# Minibinder design against a Citrobacter Rap1a immunity protein domain-containing protein

Target sequence: MNTIAKLILTFSLYIPLVSHAENTEEFNGDYLLNGYELYEKDHNAIYQLPASAAFSGYVRGIVTVLSAEKDICISDPFDINQAFDVVGSLLKTNPQERNNLPAVIVAEALVEKYPCSPNGPSQRN

Starting binder sequence: MSEREVAERLLERFGIELSEAKRQVVKERTLDILAAIERGEDYKAYLQGFFGFLRFLFIYEGKEEEFEEFKRELLEIVEEYARRQ

This is the structural model for those sequences.
């Protein structure tokens, strides 16, 4: 069972409990999108603005783990800004995705963009 | 107990397996937060993002229900460090 399947299975069993536990300013898809939009306006935002730094650090951390686990495959040279844009574009063009857990949002975007099989089972490009 | 290693040690106490890649990310994010605290910056937003990643690690291991206790323990350590600065 790969990392994405583990996330989906665990997520399905956990969703009701998470919803009841998180009632403060939440690290959700809207928060993630806000951090991306700040970066989109000024790429230095990831070094200067906490929300944008949170977005960039989050995406970079998941890229690092998924790549090391072979759940995504990244060719050299790798441009982390492309990963930021892949995640941000998914959020901007699919408002319904903002309701998913941030880990699911980021992982699904990255698997679609960086499949380990050139002919990926369900996606092209 | 070094603050630079506190997140790694606490993760291991909670049974989270730390491959080299996971350990690298945890270490780098911990250092970023400590640096923000030392500079007097708003470290809490950085910490919020870090907790998001740490929750991902707990979900990855099938231990999501244990995350809130981990978060409480780590937050106390970080806030104590901030008070000393």
């Amino acid at each position: 069972m790969n990392t994405i399947a583990k996330l989906i299975l665990t997520f399905s069993l956990y969703i009701p409990l998470v919803s009841h536990a998180e009632n403060t300013e939440e690290f959700n898809g809207d928060y993630l999108l806000n951090g991306y939009e700040l970066y989109e306006k000024d790429h230095n935002a990831i070094y200067q603005l906490p929300a944008s730094a949170a977005f960039s650090g989050y995406v970079r951390g998941i890229v690092t783990v998924l790549s090391a686990e072979k759940d995504i495959c990244i060719s050299d040279p790798f441009d982390i800004n492309q990963a930021f844009d892949v995640v941000g574009s998914l959020l901007k063009t699919n408002p319904q995705e903002r309701n998913n857990l941030p880990a699911v949002i980021v992982a699904e975007a990255l698997v679609e963009k960086y499949p380990c099989s050139p002919n990926g089972p369900s996606q092209r490009n | 107990m070094s603050e630079r290693e506190v997140a790694e040690r606490l993760l291991e106490r909670f049974g989270i397996e730390l491959s080299e890649a996971k350990r690298q990310v945890v270490k780098e994010r911990t250092l970023d937060i400590l640096a923000a605290i030392e500079r007097g910056e708003d470290y809490k937003a950085y910490l919020q993002g870090f907790f998001g990643f740490l929750r991902f690690l707990f979900i990855y291991e099938g231990k999501e229900e244990e995350f809130e206790e981990f978060k409480r323990e780590l937050l106390e350590i970080v806030e104590e460090y901030a008070r000393r600065q």

Nothing here was measured in an experiment: all structures and effects on binding are computational predictions.

## Step 1: K27→E + Q48→R

K27→E + Q48→R rendered the binder stickier toward the target, by prediction, and both swaps were kept. On binder helix 3, Q48 had hydrogen-bonded to the backbone of target E25 and rested against target F27 and Y31. Arginine kept that bond and lay against target E25 and Y31, where its positive charge may have suited the acidic loop. Binder Y60 also gained a hydrogen bond to target D71. Binder position 27 made no lasting contact either way, though its share of the gain was not tested separately.

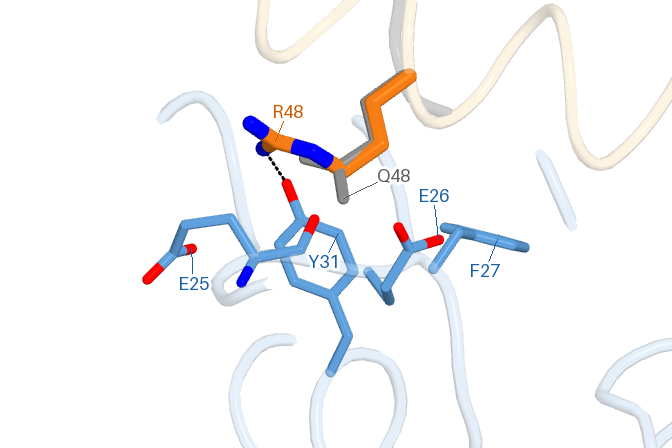
Q48→R beside target E25, E26, F27 and Y31, with the old side chain gray, the new one orange and target residues blue. Throughout, dashed lines are the polar contacts of just the one model drawn; the discussion ignores those that don't recur across predictions.

## Step 2: A21→G + L57→F

The A21→G + L57→F change was predicted to hurt binding badly and was dropped. Binder A21 had only grazed target T64 and A68, and binder L57 had no regular contact, yet the variant could not be placed reliably on the target. The contacts did not explain this. Glycine may have loosened helix 2, or phenylalanine may have crowded its neighbors.

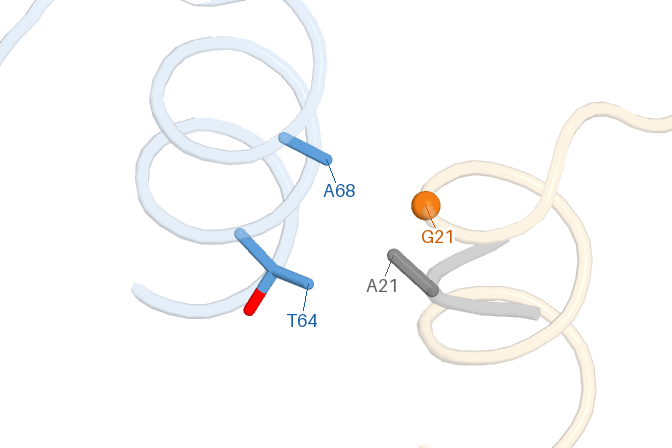
A21→G with target T64 and A68.

## Step 3: Y60→H + E61→V

The Y60→H + E61→V variant was predicted to be far less able to bind, and was discarded. No dependable bound arrangement emerged. Binder Y60 had lain against target T3, L7 and E69 and hydrogen-bonded to D71, while binder E61 had no stable partner. The shorter histidine plausibly could not reach the same residues, although the valine may also have contributed.

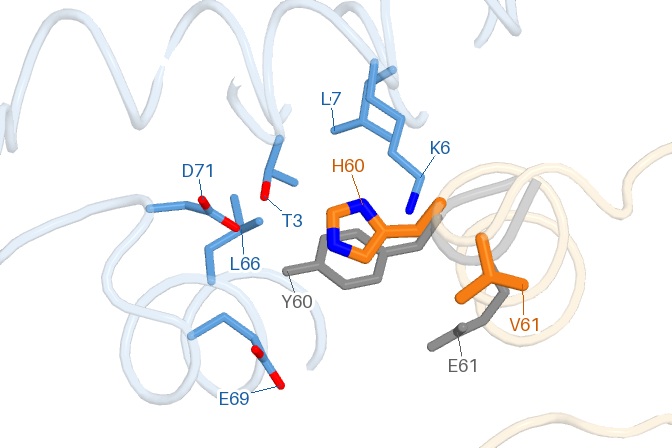
Y60→H + E61→V laid onto the earlier design's pose, with target T3, K6, L7, L66, E69 and D71.

## Step 4: V25→Q + Y60→L

For this binder, V25→Q + Y60→L greatly hindered predicted binding, left the bound position uncertain and was rejected. Binder V25, on helix 2, had fitted against target G61 and T64, a shallow helical surface that may not suit a longer, polar glutamine. Leucine at binder position 60 lacked both tyrosine's ring and a group able to hydrogen-bond to target D71. Either swap could have been responsible.

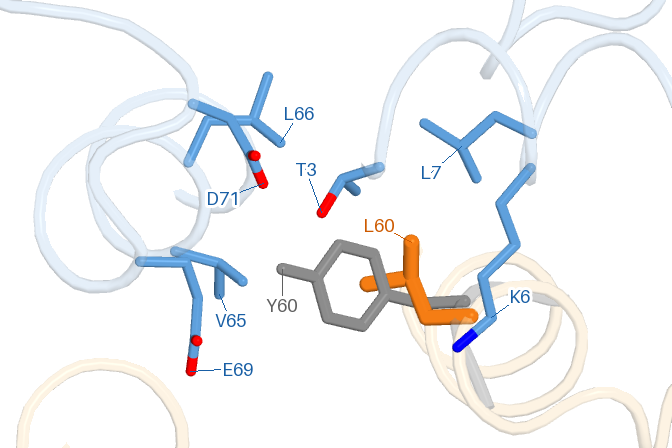
Y60→L laid onto the earlier design's pose, with target T3, K6, L7, V65, L66, E69 and D71.

## Step 5: K22→Q + E64→P

The predicted effect of K22→Q + E64→P was much weaker binding, so the pair was set aside. Binder K22, on helix 2, had leaned on target V65, and binder E64, on helix 4, had touched target Y14. The variant gave no trustworthy complex. Glutamine removed a positive charge near target E69, and proline can disturb a helix, so both were suspects at this point.

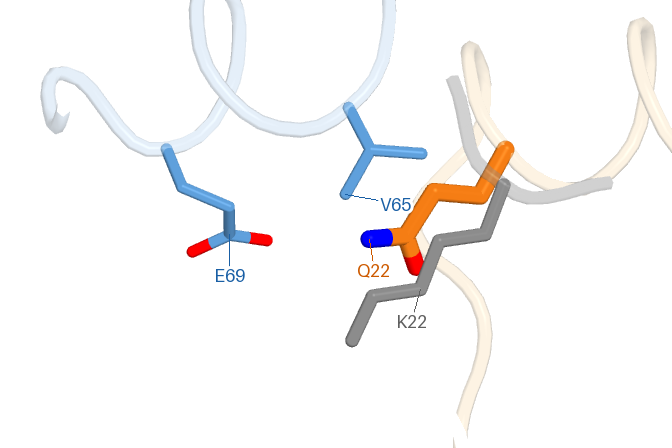
K22→Q laid onto the earlier design's pose, with target V65 and E69.

## Step 6: R48→L + E64→P

R48→L + E64→P made the modelled binder much stickier toward the target, and this became the best design so far. Binder L48 gave up arginine's backbone hydrogen bond and nestled against target E26, F27 and Y31, suggesting that the aromatic patch preferred a nonpolar partner. Binder P64 still touched target Y14. New salt bridges joined binder K22 to target E69 and binder R55 to target E25.

Neither swap was isolated, but proline was evidently tolerated here. That made K22→Q the likelier cause of the loss in step 5.

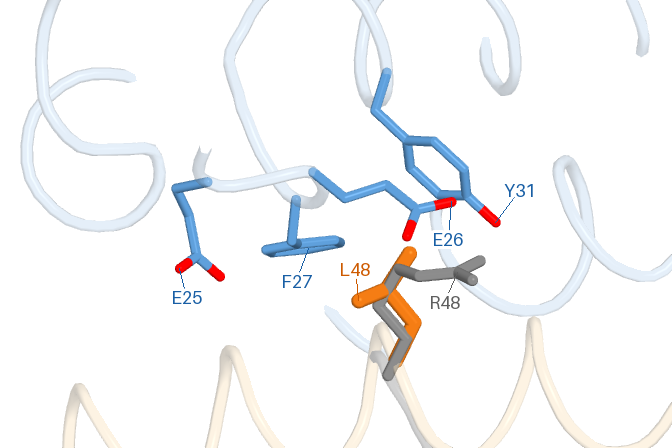
R48→L with target E25, E26, F27 and Y31.

## Step 7: L48→M + R55→A

The L48→M + R55→A change severely hurt computed binding and was not kept. The binder moved, and its M48 met target V18 instead of the aromatic patch. Alanine at binder position 55 lost arginine's hydrogen bond and side-chain contact with target Y14, along with the salt bridge to target E25. Binder F53 and Y60 also came away from target I62 and L7, respectively. Together, the swaps appeared to have unseated helix 3.

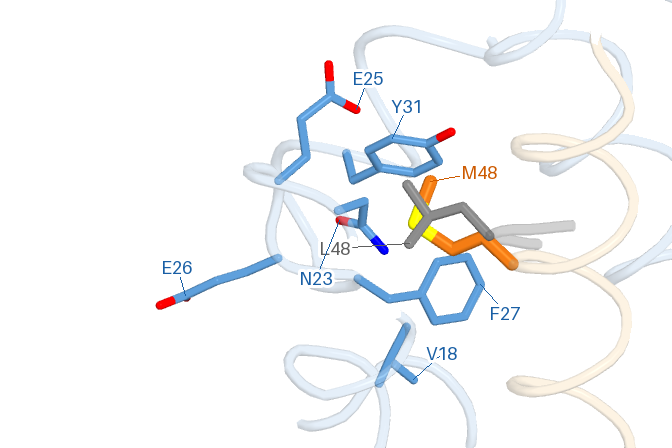
L48→M with target V18, N23, E25, E26, F27 and Y31.

## Step 8: S19→G

The S19→G variant was expected to bind about as well as the best design so far, which stayed in place. Binder S19, in a loop, had only brushed target E69, and glycine made no lasting contact. The salt bridge from binder R55 to target E25 also disappeared, suggesting that neither interaction was essential at this stage.

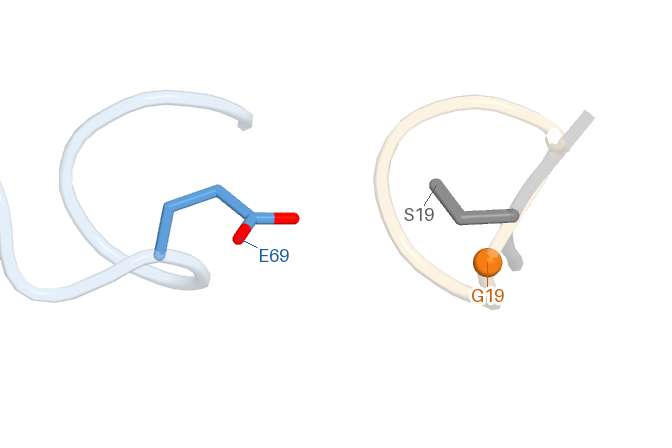
S19→G with target E69.

## Step 9: A45→L + F53→L

For this binder, A45→L + F53→L was predicted to hinder binding sharply, and it was dropped. Binder F53 had spanned target Y58, G61, I62 and V65, whereas leucine reached only Y58 and G61, probably because it covered less of this nonpolar surface. Binder L45 still touched target P50, though with more bulk than alanine. The binder shifted, separating its R55 from target E25 and its Y60 from target L7.

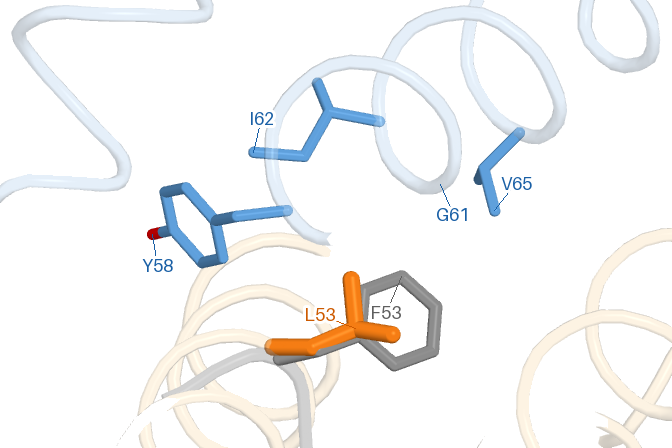
F53→L with target Y58, G61, I62 and V65.

## Step 10: T30→S

The predicted effect of T30→S was stronger binding, and the swap was carried forward. Neither residue at this position on binder helix 2 held a contact with the target, but binder F56 gained one with target L66. The benefit was presumably indirect, perhaps because the smaller serine let the binder's helices settle differently.

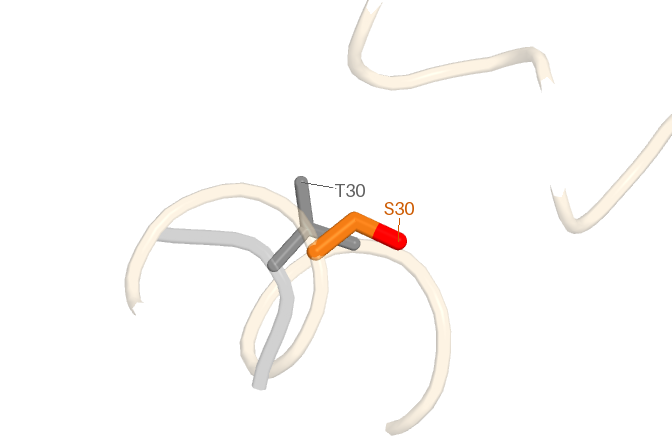
T30→S, with no target residue close enough to be drawn.

## Step 11: Y46→A + E68→V

Y46→A + E68→V rendered the binder stickier in the model, giving a new best design so far. Binder Y46 had rested on target A53, a contact that alanine gave up. Binder position 68, on helix 4, had no regular partner before or after. The contacts did not account for the gain, but they suggested that the tyrosine was dispensable.

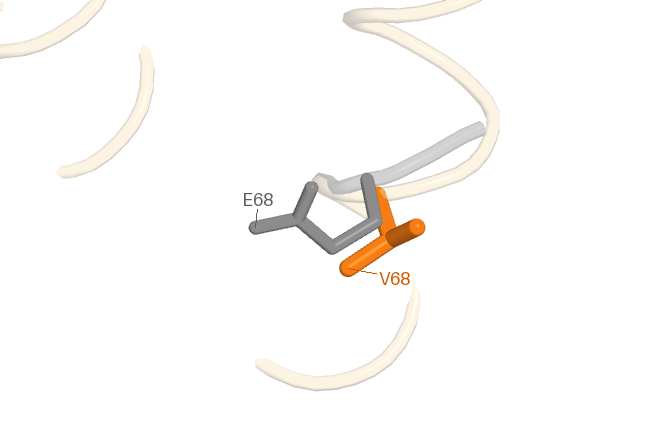
E68→V, with no target residue close enough to be drawn.

## Step 12: S19→A + E28→D

The S19→A + E28→D change was computed to hurt binding greatly and was rejected. By now, binder S19 hydrogen-bonded to target E69 and binder E28 formed a salt bridge with target R60. Both links vanished, and contacts gained by binder R55, Y60 and P64 with target E22, L7 and Y14, respectively, did not compensate. Aspartate kept the charge but was probably too short. Step 8 pointed toward this as the costlier swap, although S19 had not formed its hydrogen bond then.

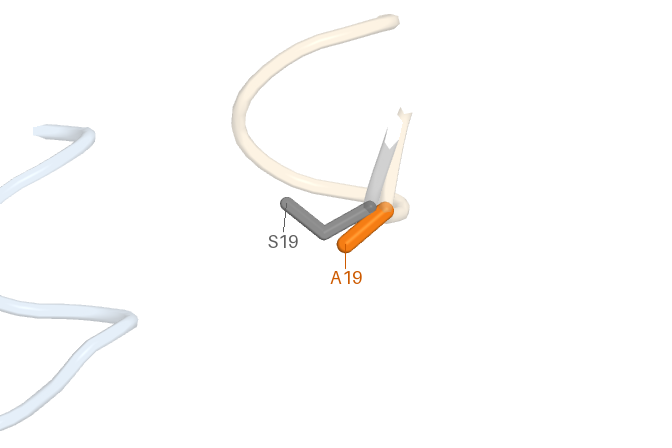
S19→A with the old binder laid onto the new pose and no target residue close enough to be drawn.

## Step 13: V25→L + A45→L

The V25→L + A45→L variant was predicted to be much less able to bind, and was discarded. It had no convincing placement on the target. Binder V25 had sat against target G61 and T64, and binder A45 against target P50. Both swaps stayed nonpolar but added bulk, which may have held the two surfaces apart.

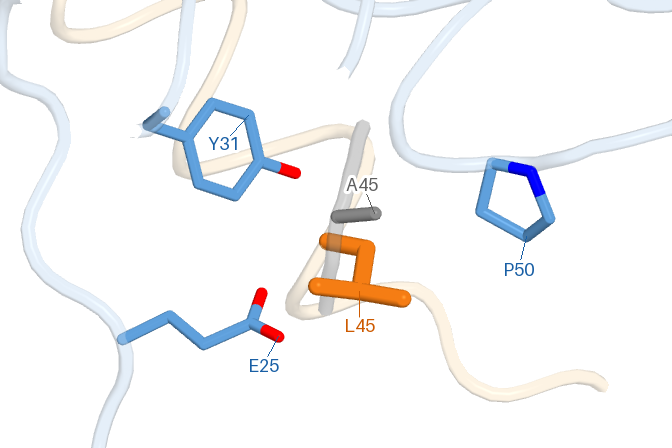
A45→L laid onto the earlier design's pose, with target E25, Y31 and P50.

## Step 14: R29→H + F56→Q

For this binder, R29→H + F56→Q heavily hindered modelled binding and was not adopted. The complex could no longer be predicted with confidence. Binder R29 had hydrogen-bonded to the backbone of target G57, which histidine might not reach. Binder F56 had covered target I62, V65, L66 and A103, a hydrophobic patch poorly matched to glutamine's polar amide.

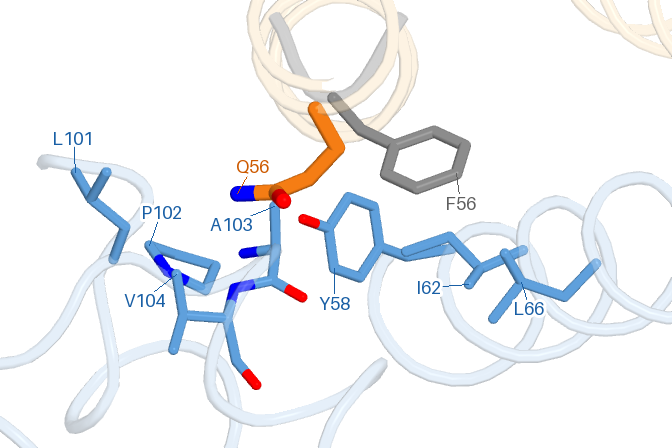
F56→Q laid onto the earlier design's pose, with target Y58, I62, L66, L101, P102, A103 and V104.

## Step 15: V25→A + L48→M

The expected effect of V25→A + L48→M was far weaker binding, and the pair was dropped. Binder A25 lost target G61 and only skimmed T64. Binder M48 touched target E26, where leucine had engaged E25, F27 and Y31. The binder slid, and its Y60 no longer lay against target D71. With steps 4 and 13, this suggested that position 25 needed valine's size, though every swap there had a companion.

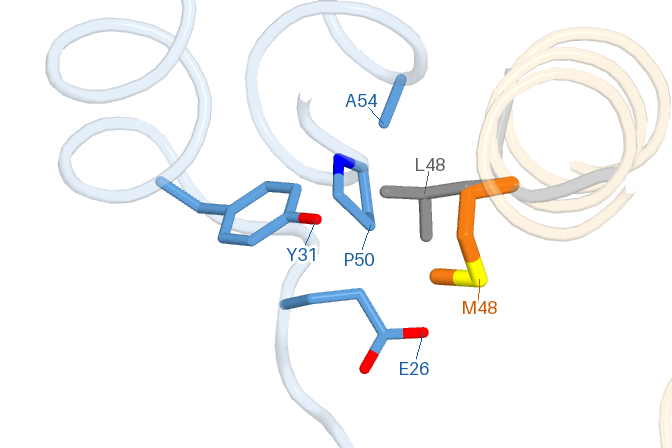
L48→M with target E26, Y31, P50 and A54, the old binder laid onto the new pose.

## Step 16: R29→L

R29→L left the binder far less sticky by prediction, so arginine stayed. Leucine could not replace the hydrogen bond from binder R29 to the backbone of target G57. It found no other lasting contact, and the binder changed position. This single swap tied the loss to position 29, where a long hydrogen-bond donor probably helped anchor helix 2.

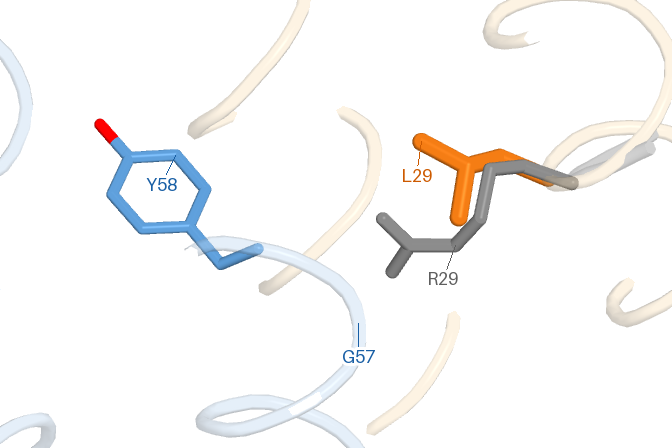
R29→L with target G57 and Y58.

## Step 17: E28→D + L48→D

The E28→D + L48→D change was predicted to hurt binding severely and was rejected. As in step 12, binder D28 made no salt bridge with target R60. Binder D48 gave up leucine's fit against target E25, F27 and Y31 and put a negative charge close to target E26. Repulsion there probably added to the cost of the lost contacts.

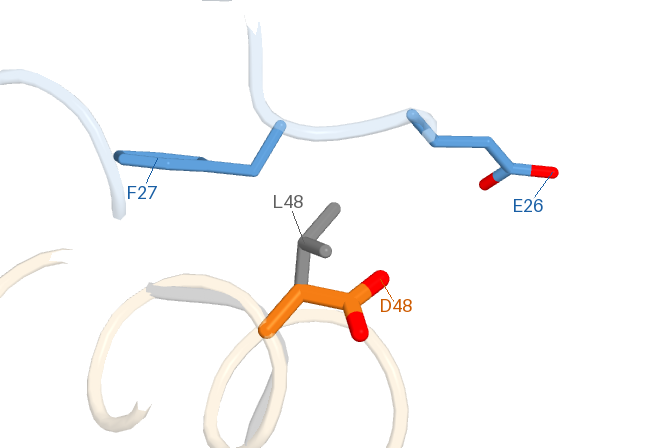
L48→D with target E26 and F27, the old binder laid onto the new pose.

## Step 18: E28→M + L48→V

The E28→M + L48→V variant was computed to be far less able to bind, and was not kept. Methionine at binder position 28 had length but no charge to pair with target R60. The shorter V48 of the binder touched target E26 and F27 but missed Y31. The binder shifted, taking its F53 off target I62 and its F56 off target L66. Being nonpolar was apparently not enough at one or both positions.

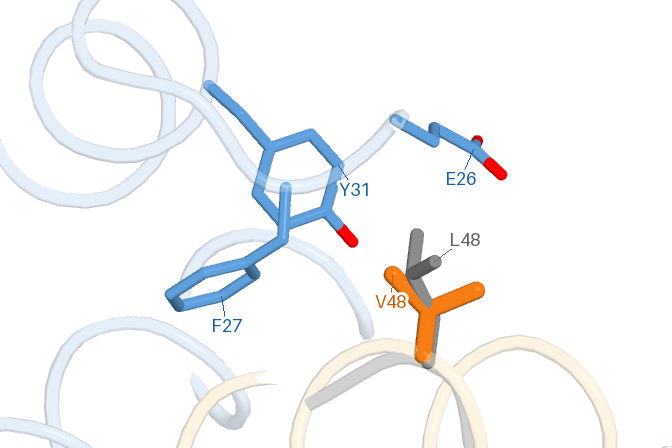
L48→V with target E26, F27 and Y31, the old binder laid onto the new pose.

## Step 19: F53→M + R55→K

For this binder, F53→M + R55→K greatly hindered predicted binding and was discarded. No reliable bound structure resulted. Binder R55 by then only grazed target L101, and lysine preserved its charge. The likelier cause was replacing the broad ring of binder F53, which had covered target Y58, G61, I62 and V65, with a flexible methionine. That reading agreed with step 9, though neither step isolated the position.

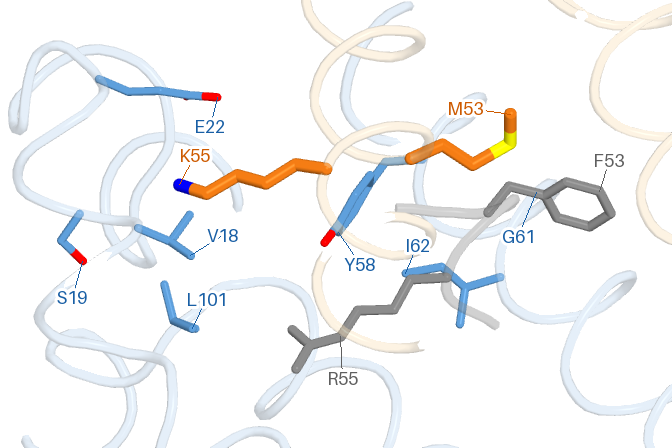
F53→M + R55→K with target V18, S19, E22, Y58, G61, I62 and L101.

## The final design

The best design overall came from step 11 and carried K27→E + T30→S + Y46→A + Q48→L + E64→P + E68→V. Its interface was modelled with confidence, and it was predicted to bind far better than the starting binder.

Final binder sequence: MSEREVAERLLERFGIELSEAKRQVVEERSLDILAAIERGEDYKAALLGFFGFLRFLFIYEGKPEEFVEFKRELLEIVEEYARRQ

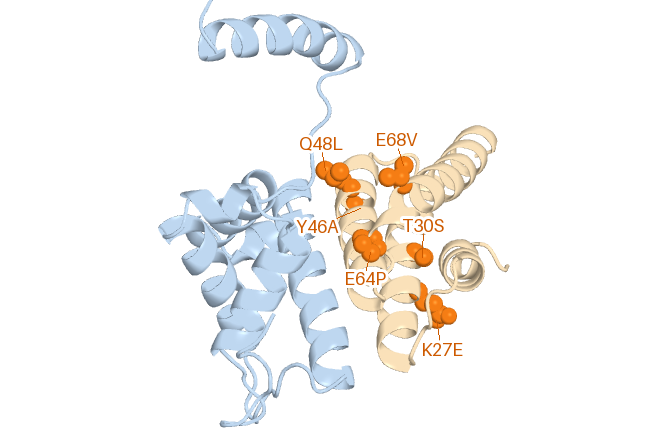
The whole final complex, with the target pale blue, the binder pale orange and side chains that differ from the start shown as orange spheres.

## What this target wants from a binder

The predictions favored a nonpolar center on binder helix 3, with F53 over target Y58, G61, I62 and V65, and F56 over target I62, V65, L66 and A103. At binder position 48, leucine against target F27 and Y31 featured in the best designs. Compact side chains suited the close approaches of binder V25 to target G61 and T64, and binder A45 to target P50.

Around that center, the predictions favored polar groups with enough reach. Binder R29 bonded to the backbone of target G57, binder E28 paired with target R60, and binder Y60 hydrogen-bonded to target D71. Target E69 took a salt bridge from binder K22 and a hydrogen bond from binder S19, although glycine had earlier been tolerated at 19.

The predictions argued against replacing the binder's aromatic rings at 53, 56 and 60, resizing 25, enlarging 45, shortening 28 or removing the charge at 22 or 28. They also disfavored methionine, valine and aspartate at 48. Most of these lessons came from paired swaps, so the firmest was to avoid losing the arginine at binder position 29.